# Mutating a minibinder against a hydrogenase maturation protease

The target is a hydrogenase maturation protease from Desulfuromonas sp.

Target sequence: MSVKTRIIGVGNPLCGDDGIGVALVERLRAAELPHGVELLDGGLGGLSLIDYFADVEQVILVDAVDFGAAAGEIVHLDFAELSLDDSTSLQQLHAGLAPLMLLACELHPSVRVDLVAVQPAAMQPGTSLSPAVEAGLSRLERVVFTLLT

Starting binder: MTEEEKEQYEEAKEVFIQMIEVIDDKLKEKGEKELSKKTKKRLKIIASSYSYERLKKVMRIVIEFFSEILAENGGSKDLLELYEKIIKIIEQ

Here is the predicted structure of the unmutated complex.
Amino acid sequence: MSVKTRIIGVGNPLCGDDGIGVALVERLRAAELPHGVELLDGGLGGLSLIDYFADVEQVILVDAVDFGAAAGEIVHLDFAELSLDDSTSLQQLHAGLAPLMLLACELHPSVRVDLVAVQPAAMQPGTSLSPAVEAGLSRLERVVFTLLT
Amino acid sequence: MTEEEKEQYEEAKEVFIQMIEVIDDKLKEKGEKELSKKTKKRLKIIASSYSYERLKKVMRIVIEFFSEILAENGGSKDLLELYEKIIKIIEQ
Repeated sequence: MSVKTRIIGVGNPLCGDDGIGVALVERLRAAELPHGVELLDGGLGGLSLIDYFADVEQVILVDAVDFGAAAGEIVHLDFAELSLDDSTSLQQLHAGLAPLMLLACELHPSVRVDLVAVQPAAMQPGTSLSPAVEAGLSRLERVVFTLLT
Repeated sequence: MTEEEKEQYEEAKEVFIQMIEVIDDKLKEKGEKELSKKTKKRLKIIASSYSYERLKKVMRIVIEFFSEILAENGGSKDLLELYEKIIKIIEQ
């Protein structure tokens, strides 16, 4: 069975809300997922993740990103047609995973790349999510499920 | 393209290949997933097939990963020298 979609949680689970992407992936391991969905703990990210964009139709990245909203807020960014020549897209991609996503679009132009970003409240050392971010886990899961079609 | 621009372009291609090899070597040292042969081949094809201006734009992206390596390791002399060379190319 070929993988259609990879869901990759990124972040440091030892640094508070920076663990939200990994926390979602661990939550999803207990869920009933559609066929062709693969879950990955992407660790701290970086260029090493680039190979996970190969031979799939979609990659969904989940991470904590400071985009200036209230803690626990969720935004979805669709990067399926990013270009190196698009200066506006480069500014949007400075949210922690920008170099990886931009390079993935250059190497794998047919792959849909989605970022689901959660506004963190606290990223101090510790394994617990803040109350605001933890309260949003069910909504985060639903947002990710809406992207699987 | 002038002869000077052709020489700068050939240098940029060689430097980009060095960037990729350094990043991959550091991934191996850290015990992280190294770049696949397929990915390294695709990145090297970028060096040979992109225009000089487009190659510099890709180098501006890839240098972010290089900067992370420097921050984590304190930077060896060889890494700092390569970093400075990359910066000179992308700012031309």

All structures and binding outcomes here are computed predictions, and none has been tested experimentally.

## I45→K + I61→L

I45→K + I61→L was predicted to strengthen binding. In the binder's third helix, I61 had rested against target P99 and L102; leucine kept these and also reached L84 and L103, suggesting a better fit to this nonpolar patch. Position 45, in the second helix, made no lasting contact with either side chain, though its contribution cannot be excluded. Binder K33 lost its salt bridge to target D51. This variant became the parent.

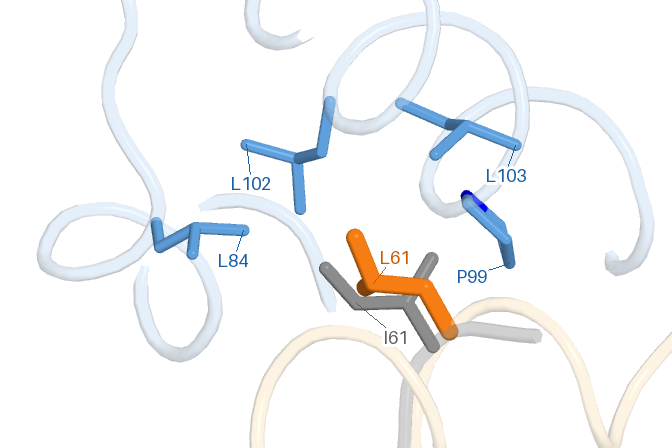
I61→L is shown with target L84, P99, L102 and L103, with the old side chain gray, the new one orange and target residues blue. Each close-up shows one of several predicted models, with close polar atoms joined by dashes; some don't hold up in repeat predictions, and the text doesn't count them.

## Y50→W + R54→K

Predicted affinity was much lower with Y50→W + R54→K. Binder Y50, in a loop, had lain against target E106 and hydrogen-bonded to it, whereas tryptophan only grazed it. K54 preserved arginine's salt bridge to E106 and contact with target L84, so the lost tyrosine interaction was the likelier cause. The parent was kept.

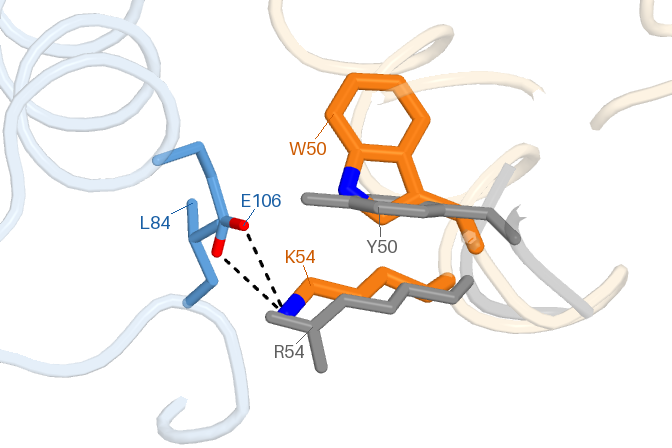
Y50→W and R54→K are shown with target L84 and E106.

## L61→Q + F65→W

L61→Q + F65→W was predicted to be severely damaging and was discarded. The complex could not be modelled reliably. In the parent, L61 covered its nonpolar patch while F65, a turn further along, lay against target G46, L47, P99 and L100. A polar amide at 61 or a bulkier ring at 65 could each have disrupted that fit.

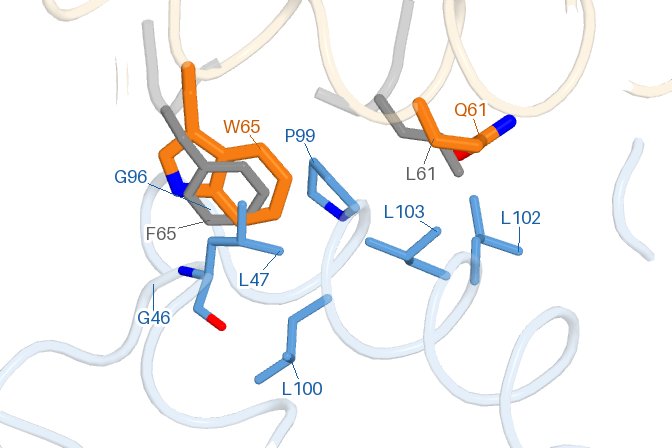
L61→Q and F65→W are shown with target G46, L47, P99, L100, L102 and L103.

## L35→I + R42→K

L35→I + R42→K was predicted to weaken binding. Isoleucine preserved the contact between binder loop position 35 and target L47. In the second helix, K42 touched target L107 and kept arginine's hydrogen bond to its backbone, but lost the one to H108. That loss or isoleucine's different branching may have mattered. The parent stayed.

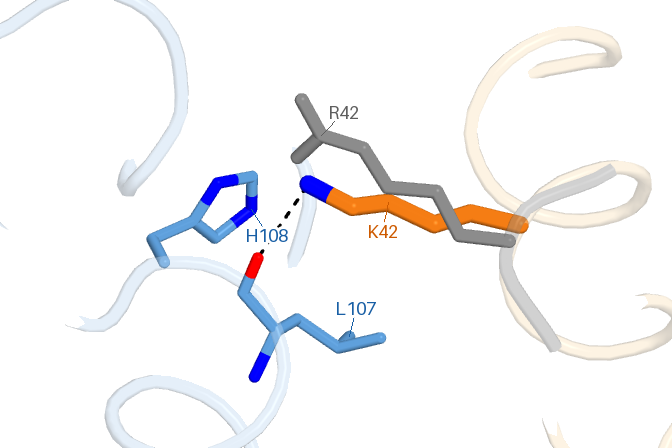
R42→K is shown with target L107 and H108.

## L35→M + I46→E

Predicted affinity fell sharply with L35→M + I46→E, and neither mutation was kept. No dependable binding arrangement emerged. Binder L35 had contacted target L47, and I46, in the second helix, had brushed target L107. Placing a carboxylate near that leucine may have been costly, although methionine's effect could not be separated.

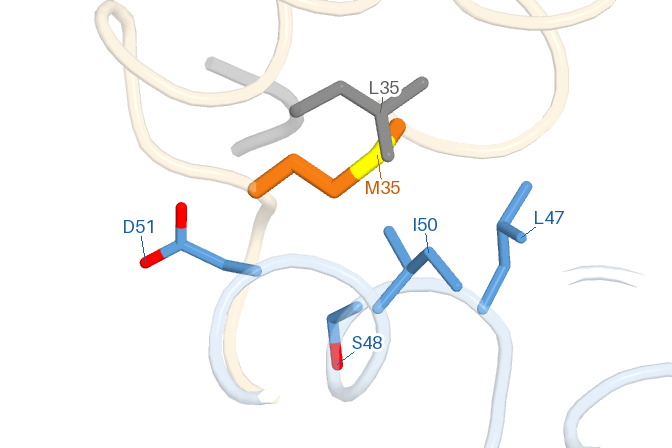
L35→M is shown with target L47, S48, I50 and D51.

## L35→K + F65→W

L35→K + F65→W was predicted to weaken binding greatly, leaving the parent in place. The binder's placement was again uncertain. Both original residues had touched target L47, so the variant potentially brought both charge and extra bulk to one hydrophobic site. Tryptophan at 65 had again appeared only alongside another mutation.

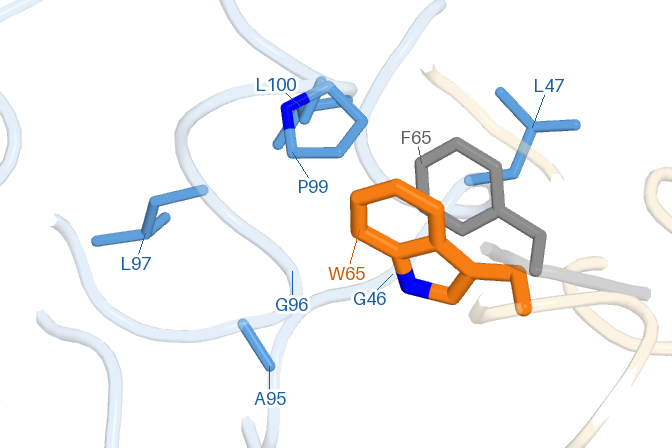
F65→W is shown with the variant laid onto the parent's pose, near target G46, L47, G96, P99 and L100.

## E32→D + V58→I

Predicted affinity was lower for E32→D + V58→I, which was set aside. Binder loop residue E32 had grazed target S48, while the shorter aspartate made no stable contact. In the third helix, isoleucine at 58 exchanged valine's contact with target L84 for L103 and E106. These shifts did not clearly explain the decline.

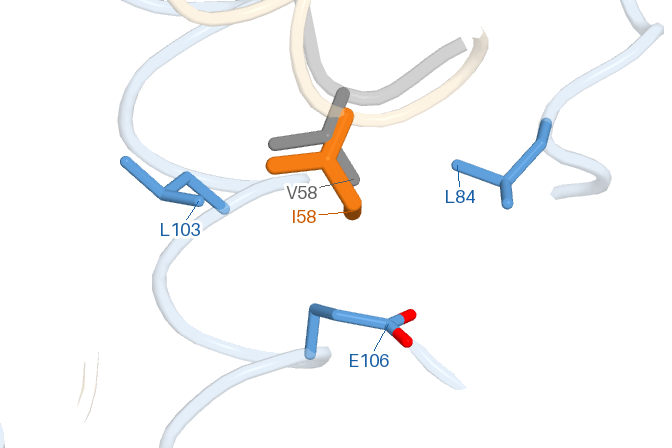
V58→I is shown with target L84, L103 and E106.

## L35→K + L61→E

L35→K + L61→E was predicted to be highly damaging and was dropped. No reliable complex was obtained. Binder leucines that had met target L47 and the patch around L102 both became charged. Burying a charge without a partner carries a large desolvation cost, a plausible problem at either site.

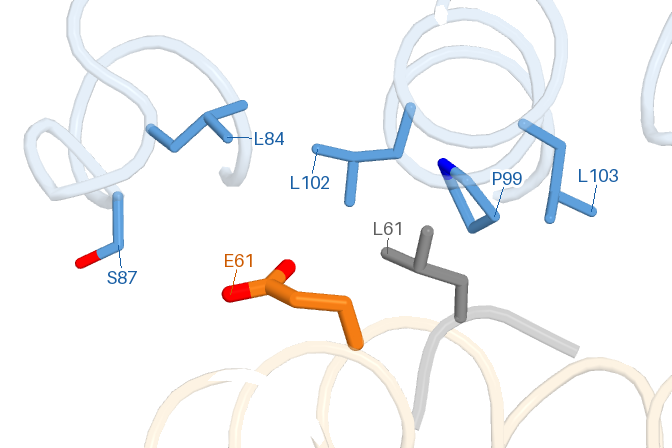
L61→E is shown with target L84, S87, P99, L102 and L103.

## R42→H + V62→L

With R42→H + V62→L, predicted affinity was far lower, and the parent stood. Binder H42 touched target L107 but lacked arginine's hydrogen bonds to the L107 backbone and H108. In the third helix, V62 had skimmed target L103, whereas leucine met P99. A rigid ring at 42 or added bulk at 62 may have fitted poorly.

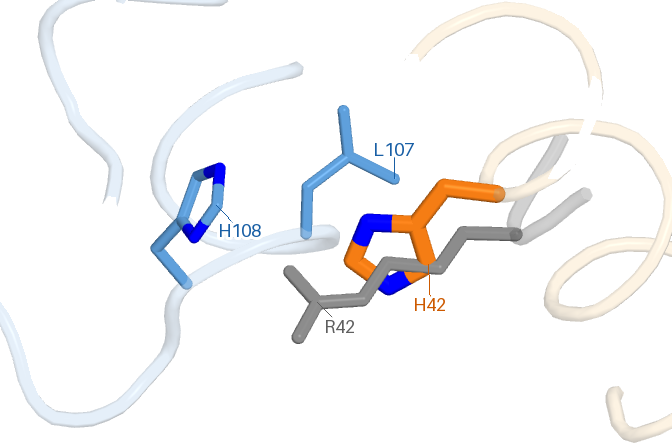
R42→H is shown with target L107 and H108.

## T39→S + R42→Y

T39→S + R42→Y was predicted to weaken binding substantially and was not retained. Binder T39, in the second helix, had hydrogen-bonded to target D51; serine, despite keeping a hydroxyl, only brushed S48 and D51. Y42 lay against target L107 and H108 without arginine's hydrogen bonds. Binder Y50 also lost its hold on target E106, suggesting that the disturbance spread beyond the mutated sites.

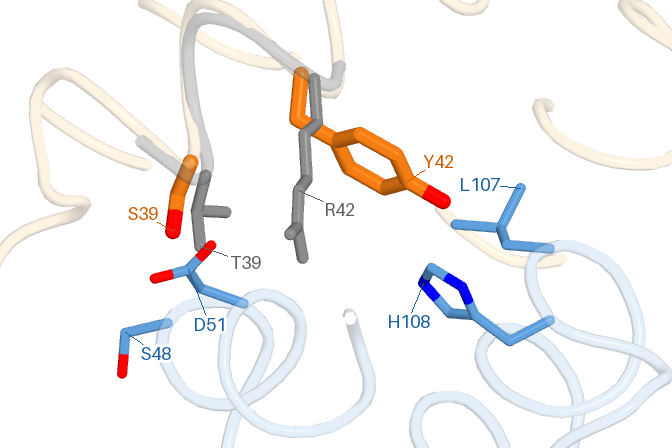
T39→S and R42→Y are shown with the parent laid onto the new pose, near target S48, D51, L107 and H108.

## L27→E + F65→I

L27→E + F65→I was predicted to be advantageous. In the binder's first helix, L27 had touched target S48; glutamate instead met G46 and L47 and hydrogen-bonded to the L47 backbone. The smaller I65 retained only target L100 from phenylalanine's contacts. Glutamate may have supplied a polar partner for the target backbone where the ring withdrew, but neither mutation was tested alone. Binder T39 and I46 also settled against target I50 and L107, respectively. This became the parent.

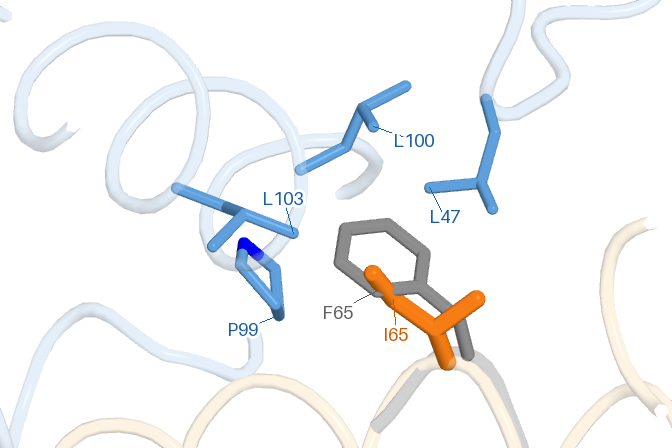
F65→I is shown with the previous parent laid onto the new pose, near target L47, P99, L100 and L103.

## R42→Q + Y50→R

Predicted affinity was higher with R42→Q + Y50→R, and both were carried forward. Binder R50 stayed against target E106, forming a salt bridge and a hydrogen bond to its backbone. This charge pairing plausibly improved on tyrosine's neutral hydrogen bond. Q42 still touched target L107 but gave up arginine's bond to its backbone, which was therefore apparently dispensable. Elsewhere, binder E64 gained a hydrogen bond to target H94, while binder R54 lost a salt bridge to target D85.

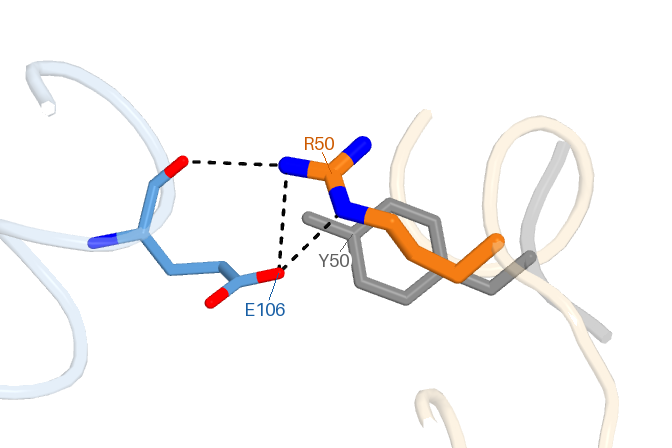
Y50→R is shown with target E106.

## E64→M + E68→Q

E64→M + E68→Q was predicted to be strongly damaging, so the parent was retained. Both sites lay in the binder's third helix. Methionine preserved the contact with target P99 but lost glutamate's hydrogen bond to H94, and Q68 lost a faint contact with target G96. The missing bond may have contributed, along with binder Q42 and L43 slipping from target L107 and I50, respectively.

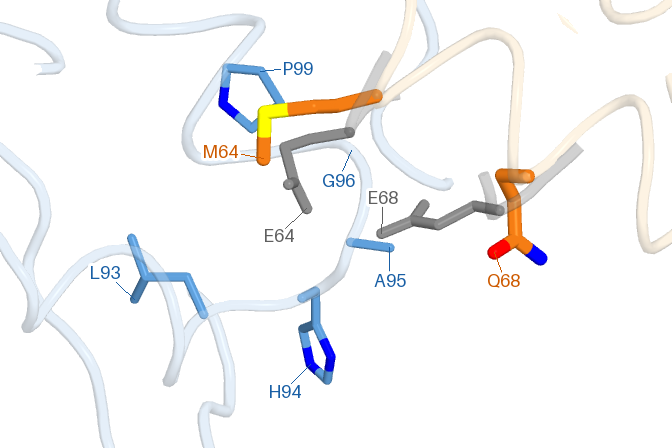
E64→M and E68→Q are shown with target L93, H94, A95, G96 and P99.

## E34→P + K45→E

Predicted affinity dropped steeply with E34→P + K45→E, and the variant was discarded. Binder loop position 34 only skimmed target S48 and D51 before and after, and position 45 still had no lasting partner, so direct contacts explained little. Proline may have distorted the loop, since neighboring K33 lost its snug contact with target S48. Reversing the charge at 45 may also have been unfavorable near an acidic target.

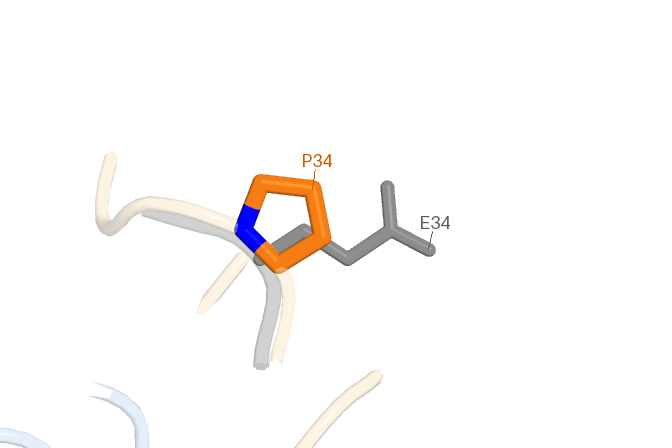
E34→P is shown with no target residue close enough to be drawn.

## Q42→Y + R50→F

Q42→Y + R50→F was predicted to weaken binding markedly and was not adopted. Binder Y42 kept the contact with target L107, adding a hydrogen bond to its backbone and contact with H108. F50, however, turned to L107 and lost all of arginine's interactions with target E106, while binder L43 and L61 came away from target L103. Losing the E106 pairing was a plausible cause, though the ring at 42 could have shared responsibility.

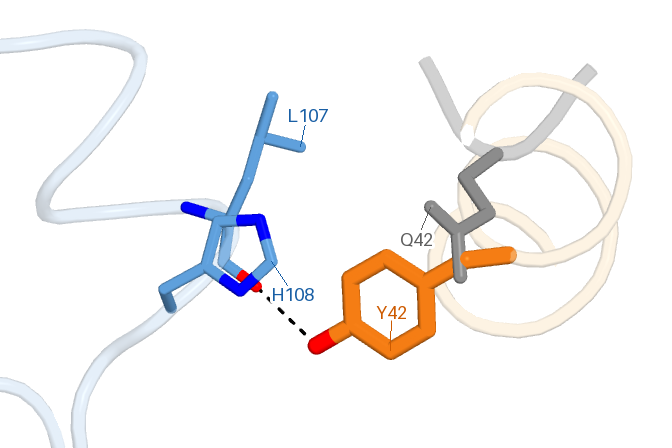
Q42→Y is shown with target L107 and H108.

## The final design

The best design carried L27→E + R42→Q + I45→K + Y50→R + I61→L + F65→I. Its interface was confidently modelled, and its predicted affinity was much higher than the starting binder's.

Final binder: MTEEEKEQYEEAKEVFIQMIEVIDDKEKEKGEKELSKKTKKQLKKIASSRSYERLKKVMRLVIEIFSEILAENGGSKDLLELYEKIIKIIEQ

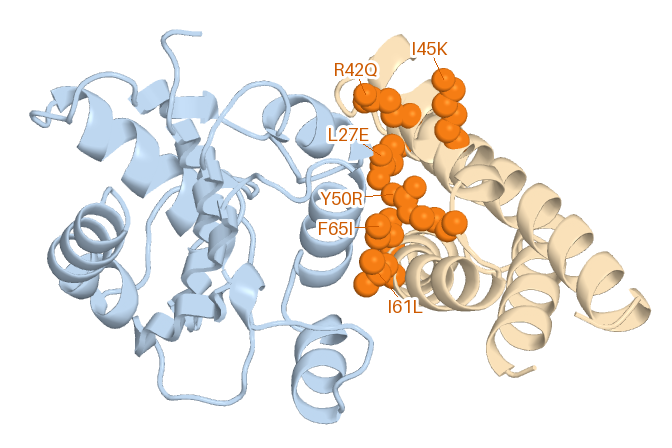
The whole final complex is shown with the target pale blue, the binder pale orange and side chains that differ from the start as orange spheres.

## What this target wants from a binder

The predictions favor aliphatic side chains over the target's hydrophobic surface: binder I23 and L35 at target L47, L43 at I50, L103 and L107, L61 at L84, L102 and L103, and I65 at P99 and L100.

Around these, they favor matched polar partners: binder R50 and R54 at target E106, S36 and T39 at D51, E27 at the L47 backbone, E64 at H94, and K57 at D85. Glutamine suits binder position 42, beside target L107.

They argue against charge at binder 35 or 46, polar residues at 61, tryptophan at 65, rings at 42, proline at 34, and side chains at 50 that let go of target E106. Because mutations came in pairs, each of these preferences remains an inference.